An antibody Fv against a bacterial RelE/ParE family toxin

An arginine in a loop near the target's C-terminus met two glutamates and two aromatic rings of the starting antibody. Around it lay more basic residues and a patch of nonpolar side chains. The target was a RelE/ParE family toxin from a bacterial type II toxin-antitoxin system, and the binder was an Fv. Every structure and binding change here was predicted by computer, and none was measured.

Target sequence: MKVEYHPAVEKELREIIKYYNGCAAGLGSDFLVEFEKQVASIISNPFLWVEIEKGVRRTLLRRFPYVIYFRIVNPGLLRITVVKHQRRHPRFGRR

Starting design: VH: QVQLQQSGTELKKPGASVKISCKATGYTDDNYAMEWIKQRPGHGLEWIGEIFTANGLTNYNENFKGKATFTANTSSNTVYMQLSSLTSEDSAVYYCARFDQEDAKEYWGQGTLVTVSA VL: DIVMTQSQKFMSTSVGDRVSVTCKASQNIDGELAWYQEKPGQSPKTLIYSASNRASGVPDRFTGSASGTDFTLTITNVQSEDLAEYFCQQVDDMTATFGGGTKLEIK

Predicted complex (target, then binder):
């Protein structure tokens, strides 16, 4: 199964990593490791998470108060659309 | 449904410290941040910071670094905020709060009044 | 930090009226704004999230709207139980800044 990232996710990851590295050395790297682990979990069984609205699914990170939002675009393709803090309400639009 | 129950009113002298508790009951999950908010009359609401209950990861507003310290006891679903070196500026109502992704609501504790006076 | 300004600290209205509470952000926050209602003796509760979405159980006489950095909570057909203080909060960045609040009195 292929994974694609909405362009906004790269920017979101950079800002989160920068933020956590400002909190403690290496903490941004820990976030990225956790993010990559969770993406791998999505790939292994993306249907584990129910839809929260039209075609959008979400999963929480285990070590950080952040949410990964994704779509199953087709049987061979996942799109990671948003990564944001749990209390934020992203606008999915065409993502 | 998540309900947040806070410890009772605190009367303190300047220079002391205080520790406030917030216990979550209901359908509670380790994957959420518990937030703390300060309310003083005439000053509105100030976000103090958050603690991620699963692992104790904390995030503080810069204005409260060195003032507030969060801890958690996951076995009792309770978080704590300690305020150190109290001054009259710390006299306020303090809320714990938690965002619920399922209904898009912020759930608030009942508040804890802290009064600092000589 | 993102500053949230509620220029009206105090507003007075009558049952059945329409009232608008305003909040201005110091920069673009991408609609990441919540409105809270704090009734006397009660803790705050969510009215609106994402600038315009009503939280579940909130009457449809409460509506949120946005134009650029200007945000508005509109209450139509005001009821006596709407006596409260209303706060906006930006949740666009980690500082999660609140507005100063607007106290609504019902004549």
């Amino acid at each position: 199964m292929k994974v694609e990232y909405h362009p906004a996710v790269e920017k979101e990851l950079r800002e989160i990593i920068k933020y956590y590295n400002g909190c403690a050395a290496g903490l941004g790297s820990d976030f990225l490791v956790e993010f990559e682990k969770q993406v791998a979990s999505i790939i292994s069984n993306p249907f584990l998470w129910v839809e929260i609205e039209k075609g959008v699914r979400r999963t929480l990170l285990r070590r950080f108060p952040y949410v990964i939002y994704f779509r199953i675009v087709n049987p061979g393709l996942l799109r990671i659309t948003v990564v944001k803090h749990q209390r934020r309400h992203p606008r999915f639009g065409r993502r | 449904q998540v309900q947040l129950q806070q410890s009772g009113t605190e009367l303190k002298k300047p220079g002391a410290s205080v520790k406030i508790s917030c216990k979550a009951t209901g359908y509670t999950d380790d994957n959420y941040a518990m937030e703390w908010i300060k309310q003083r009359p005439g000053h509105g609401l100030e976000w103090i910071g958050e603690i991620f209950t699963a692992n104790g990861l904390t995030n503080y507003n810069e204005n409260f670094k060195g003032k507030a310290t969060f801890t958690a006891n996951t076995s009792s679903n309770t978080v704590y905020m300690q305020l150190s070196s109290l001054t009259s500026e710390d006299s306020a109502v303090y809320y714990c709060a938690r965002f619920d992704q399922e209904d898009a609501k912020e759930y608030w504790g009942q508040g804890t009044l802290v009064t600092v006076s000589a | 930090d993102i500053v949230m300004t509620q220029s009206q600290k105090f507003m007075s209205t009558s049952v059945g009226d329409r009232v608008s509470v305003t909040c201005k952000a110091s920069q673009n926050i991408d609609g990441e704004l919540a409105w809270y209602q704090e009734k006397p003796g009660q803790s705050p509760k969510t009215l609106i999230y994402s600038a315009s979405n009503r939280a579940s159980g909130v009457p449809d006489r409460f509506t949120g709207s946005a134009s650029g950095t200007d945000f508005t909570l509109t209450i139509t057909n005001v009821q006596s139980e709407d006596l409260a203080e209303y706060f906006c909060q930006q949740v666009d960045d980690m500082t999660a800044t609140f507005g100063g609040g607007t106290k609504l009195e019902i004549k």

Numbering runs sequentially along each chain, without an antibody numbering scheme. That arginine was Arg87, and its salt-bridge partners were heavy-chain Glu35 and Glu50. Each candidate was built from, and compared with, the best design so far, which we will call the working design.

We begin with heavy-chain F52Y, in CDR-H2, which left predicted affinity about the same and was not kept. Phenylalanine had rested against the toxin's loop from Arg62 to Pro65. Tyrosine kept most of that packing and hydrogen-bonded to the Arg62 backbone, while heavy-chain Asn31 lost a hydrogen bond. Either ring apparently suited this surface.

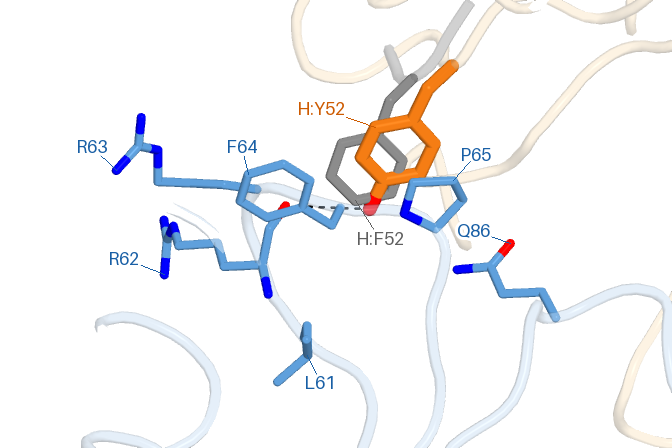
Heavy-chain F52Y is shown beside toxin residues Arg62 to Pro65, with the old side chain gray, the new one orange and the target's residues blue. Here and below, any dashes link polar atoms that lie close in one sampled model; a bond that most other predictions lack is treated as absent in the text.

Heavy-chain E50M, in the same loop, underperformed badly in silico. Glutamate had hydrogen-bonded to the toxin's His85 and paired with Arg87, and methionine offers no charge for that pairing. This was a plausible cause, although the mutant's placement was too uncertain to inspect.

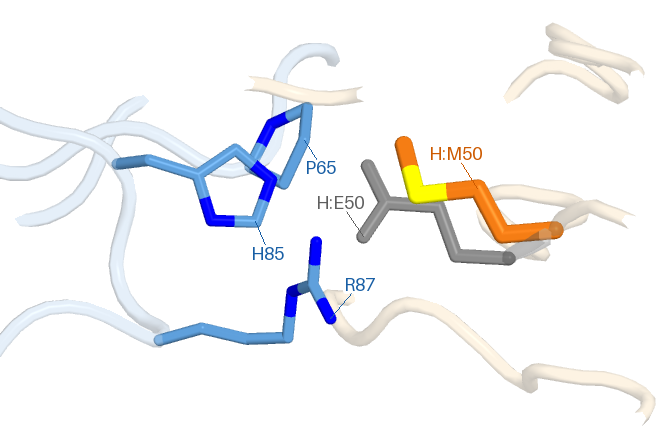
Heavy-chain E50M is shown with the toxin's Pro65, His85 and Arg87.

Light-chain M94F, in CDR-L3, was predicted to bind far more tightly and became the working design. Methionine had touched the toxin's Tyr19 and His85, whereas phenylalanine lay against Ile16 and Tyr19. A broad, rigid ring probably covered this nonpolar helix face better than a flexible chain.

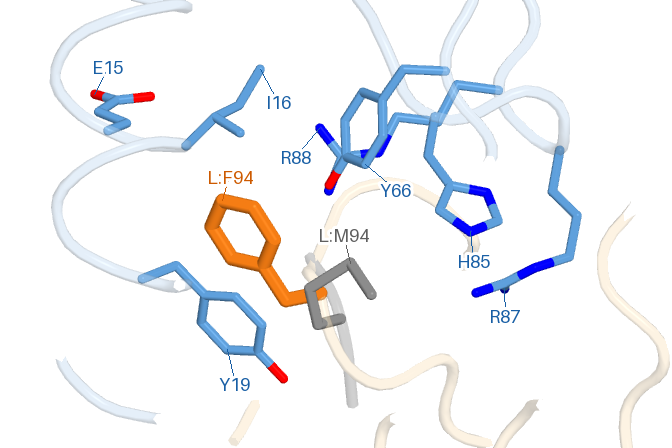
Light-chain M94F is shown with the toxin's Ile16, Tyr19 and His85.

The next candidate combined heavy-chain A33N and E35W in CDR-H1, and was expected to reduce affinity sharply. In the working design, the Ala33 backbone hydrogen-bonded to the toxin's Gln86, and Glu35 only grazed Arg87. Two larger side chains may have crowded this spot, but no reliable structure emerged and neither mutation could be blamed alone.

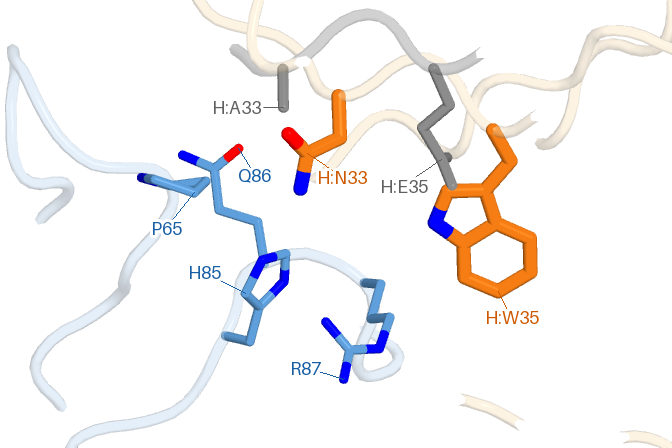
Heavy-chain A33N and E35W are shown near the toxin's Gln86 and Arg87.

With heavy-chain L57V, in CDR-H2, predicted binding became much weaker. Leucine had packed against the toxin's Leu27 and Phe64. The shorter valine touched Tyr20 and Leu27 but missed Phe64, suggesting that being nonpolar was not enough here.

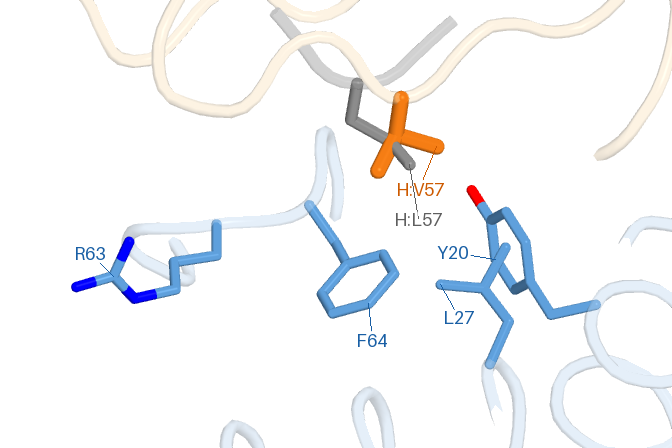
Heavy-chain L57V is shown with the toxin's Tyr20, Leu27 and Phe64.

Heavy-chain F99H, in CDR-H3, performed about equally in silico and was set aside. Phenylalanine had lain against the toxin's Gln86, Arg87 and His89. Histidine stayed on Arg87 and hydrogen-bonded to His89, while heavy-chain Gln101 gained contacts and Glu102 lost its salt bridge to the toxin's Arg58. The gains and losses may have balanced.

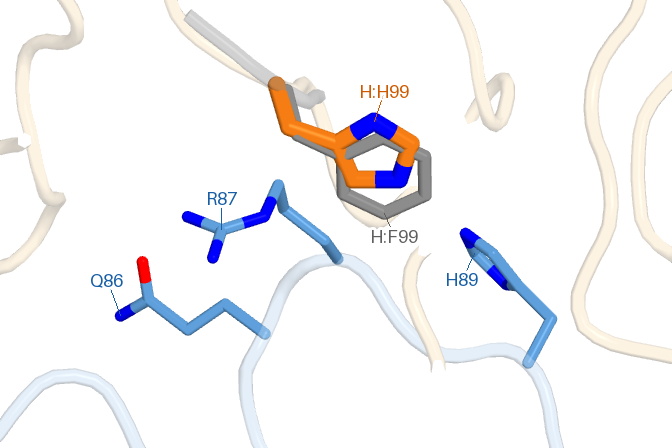
Heavy-chain F99H is shown with the toxin's Gln86, Arg87 and His89.

Light-chain A96P, in CDR-L3, was expected to enhance affinity and joined Phe94 in the working design. Alanine had hardly reached the toxin's Arg87, but proline packed against it. Salt bridges also appeared from light-chain Glu32 to the toxin's Lys84, and from light-chain Asp92 to Arg88. Proline may have filled a small gap while steadying the loop.

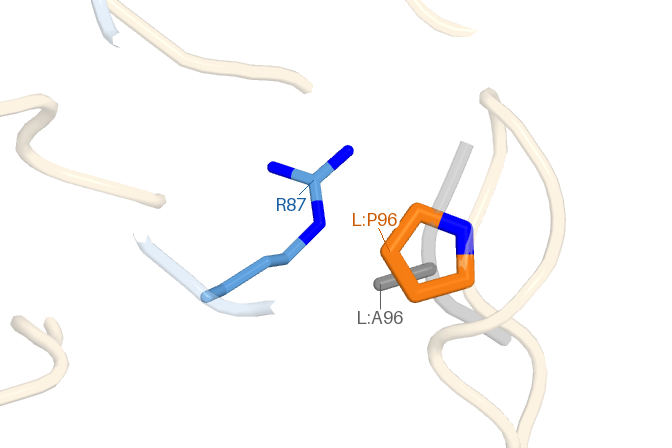
Light-chain A96P is shown beside the toxin's Arg87.

Returning to an earlier position, light-chain F94S underperformed by a wide margin in silico. Phenylalanine had by now covered the toxin's Glu15, Ile16 and Tyr19, with a backbone hydrogen bond to Arg87. Serine merely brushed Arg87, and several heavy-chain contacts vanished too. Together with methionine's showing, this pointed to a need for a large nonpolar surface.

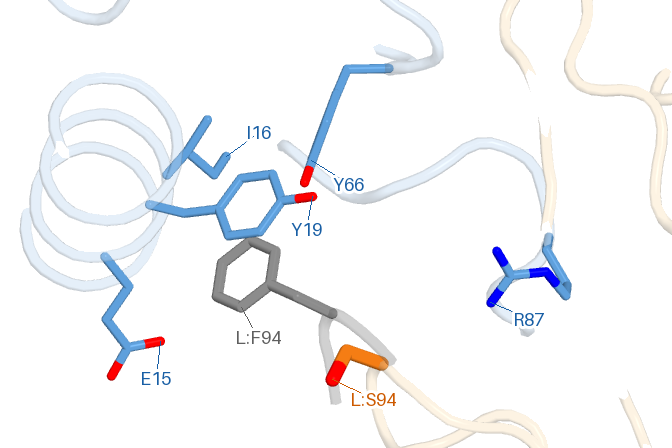
Light-chain F94S is shown with the toxin's Glu15, Ile16, Tyr19 and Arg87.

Heavy-chain L57F was predicted to bind far more weakly. Like valine, phenylalanine touched the toxin's Tyr20 and Leu27 but gave up Phe64. Since a smaller and a larger side chain lost the same contact, leucine's particular shape seemed to matter.

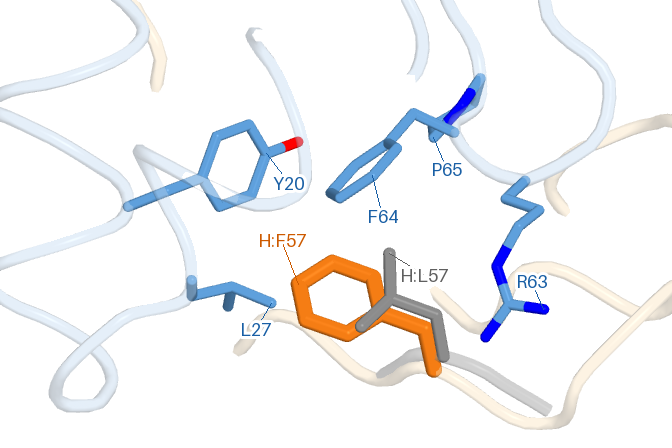
Heavy-chain L57F is shown with the toxin's Tyr20, Leu27 and Phe64.

Heavy-chain F99R, paired with light-chain E32A in CDR-L1, was expected to reduce affinity greatly. The new arginine still packed on the toxin's Arg87 and hydrogen-bonded to its backbone, but heavy-chain Glu35 lost the salt bridge it then had with that residue. Alanine gave up Glu32's salt bridges to the toxin's Lys84 and Arg88, and its hold on His89. Both mutations made the binder more positive opposite a basic loop, so either could have hurt.

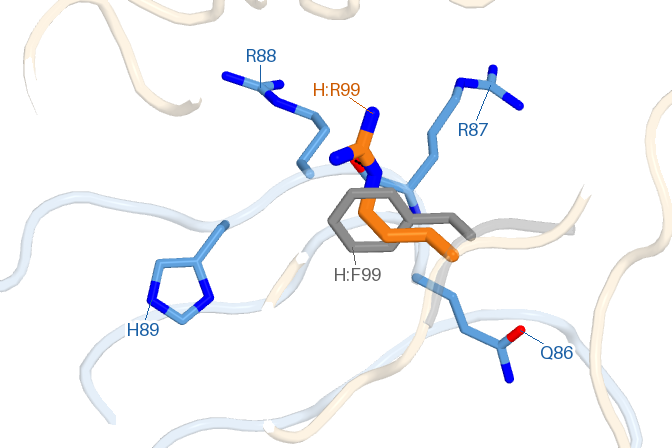
Heavy-chain F99R is shown with the toxin's Gln86, Arg87, Arg88 and His89.

Light-chain G31E, in CDR-L1, made no clear difference to predicted affinity. Glycine had scarcely met the toxin's Arg91, and glutamate formed a salt bridge with it. However, light-chain Ser50 lost its backbone hydrogen bond to that arginine, and heavy-chain Gln101 lost one to Arg58.

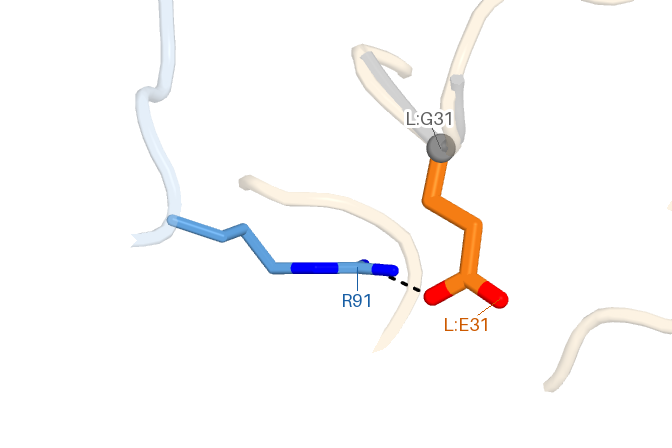
Light-chain G31E is shown beside the toxin's Arg91.

Light-chain G31Q likewise matched the working design in silico, so glycine stayed. Glutamine packed against the toxin's Arg91, and the Ser50 bond again disappeared. Charged or neutral, a new contact here seemed only to replace an old one.

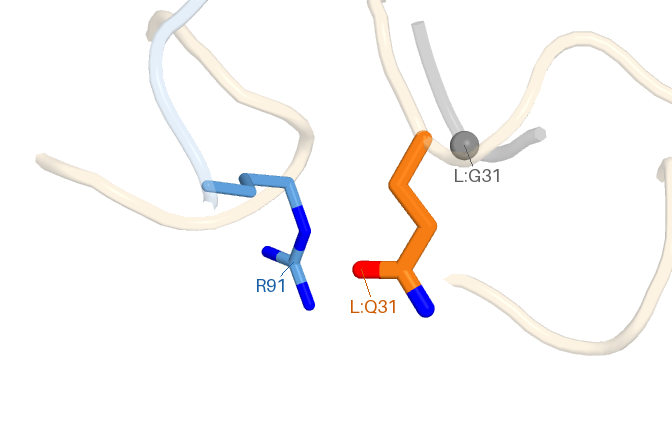
Light-chain G31Q is shown beside the toxin's Arg91.

For light-chain P96R, the prediction was much weaker binding. Where proline had touched the toxin's Arg87, arginine reached both Arg87 and His85, hydrogen-bonding to the latter. Heavy-chain Glu50 lost its salt bridge to Arg87, although heavy-chain Glu106 gained one. A long, positive side chain probably disrupted the arrangement around Glu50.

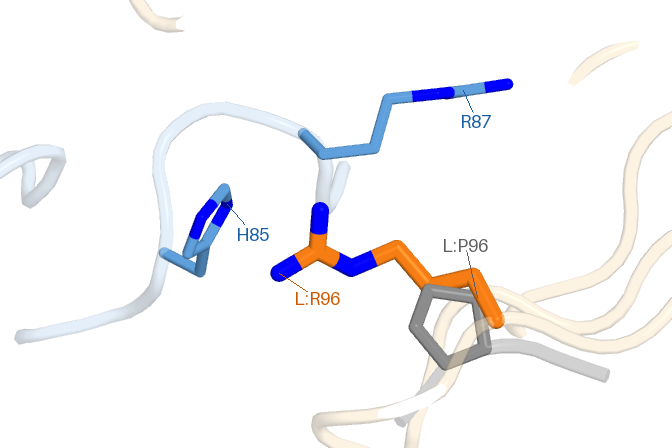
Light-chain P96R is shown with the toxin's His85 and Arg87.

Heavy-chain E50R, together with light-chain A51Y in CDR-L2, underperformed severely in silico. Ala51 had made only marginal contact with the toxin's Arg91, while Glu50 had engaged His85 and Arg87. The complex could not be modelled with confidence, and the tyrosine's role was unknown. Still, the result agreed with E50M in suggesting that Arg87 needed this acidic partner.

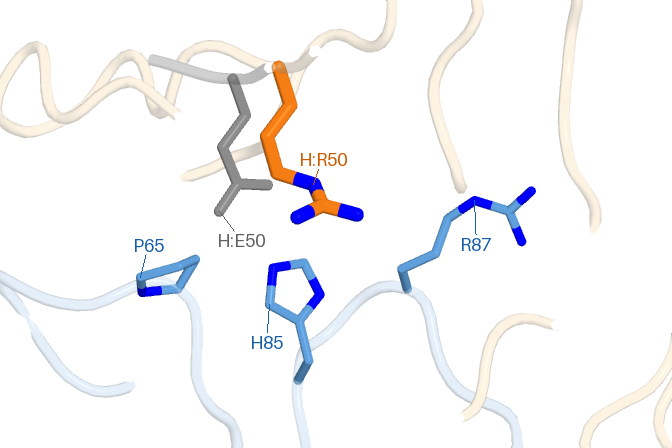
Heavy-chain E50R is shown with the toxin's Pro65, His85 and Arg87.

Heavy-chain F99Y with light-chain D92K, in CDR-L3, left expected affinity essentially unchanged and was not adopted. Tyrosine kept the packing on the toxin's Gln86 and Arg87 but not His89. Lysine lost aspartate's salt bridge and backbone hydrogen bond to Arg88. The contacts did not explain why these losses cost so little.

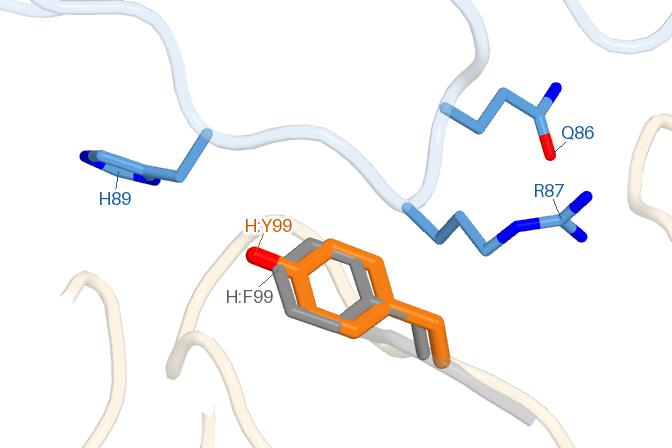
Heavy-chain F99Y is shown with the toxin's Gln86, Arg87 and His89.

Heavy-chain Q101L, in CDR-H3, combined with light-chain D92Y, outperformed the working design in silico, and both were kept. Glutamine had hydrogen-bonded to the toxin's Arg58, Tyr69 and Gln86. Leucine lost those bonds but kept packing on Arg58 and Gln86, and added Val67. Tyrosine retained the backbone hydrogen bond to the toxin's Arg88 without the salt bridge. Nonpolar burial may have outweighed the polar losses, though neither mutation was tried alone.

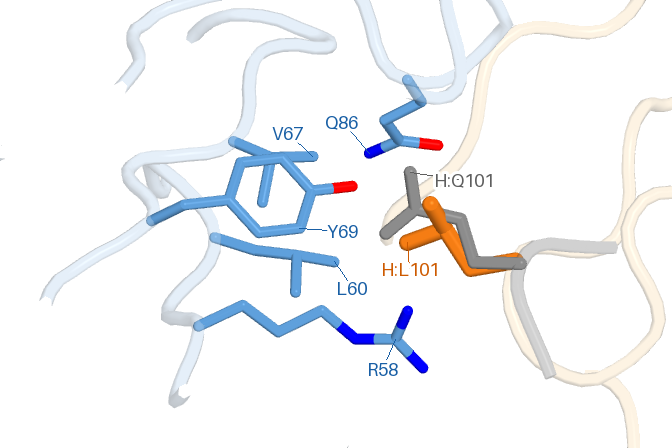
Heavy-chain Q101L is shown with the toxin's Arg58, Val67, Tyr69 and Gln86.

That candidate was the best overall, carrying heavy-chain Q101L and light-chain D92Y, M94F and A96P. It was predicted to bind far more tightly than the start, with a confidently modelled interface.

Final design: VH: QVQLQQSGTELKKPGASVKISCKATGYTDDNYAMEWIKQRPGHGLEWIGEIFTANGLTNYNENFKGKATFTANTSSNTVYMQLSSLTSEDSAVYYCARFDLEDAKEYWGQGTLVTVSA VL: DIVMTQSQKFMSTSVGDRVSVTCKASQNIDGELAWYQEKPGQSPKTLIYSASNRASGVPDRFTGSASGTDFTLTITNVQSEDLAEYFCQQVYDFTPTFGGGTKLEIK

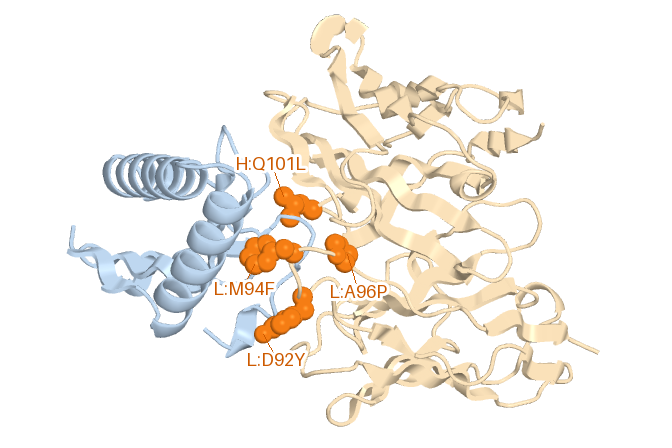
The whole final complex is shown with the target pale blue, the binder pale orange and the side chains that differ from the start as orange spheres.

So what did this toxin want from a binder? Around its Arg87, the predictions favored glutamate at heavy-chain 50, a ring at heavy-chain 99 and a compact proline at light-chain 96. They favored phenylalanine at light-chain 94, against the toxin's Ile16 and Tyr19, and leucine at heavy-chain 57, against Leu27 and Phe64. Heavy-chain 52 accepted either phenylalanine or tyrosine.

With less certainty, because the evidence came from paired mutations, they favored heavy-chain Leu101 with light-chain Tyr92, and keeping heavy-chain Ala33 and Glu35 and light-chain Glu32. They argued against adding arginine near the toxin's Arg87, shrinking light-chain 94 or reshaping heavy-chain 57. An extra contact with the toxin's Arg91, even a salt bridge, brought no predicted gain.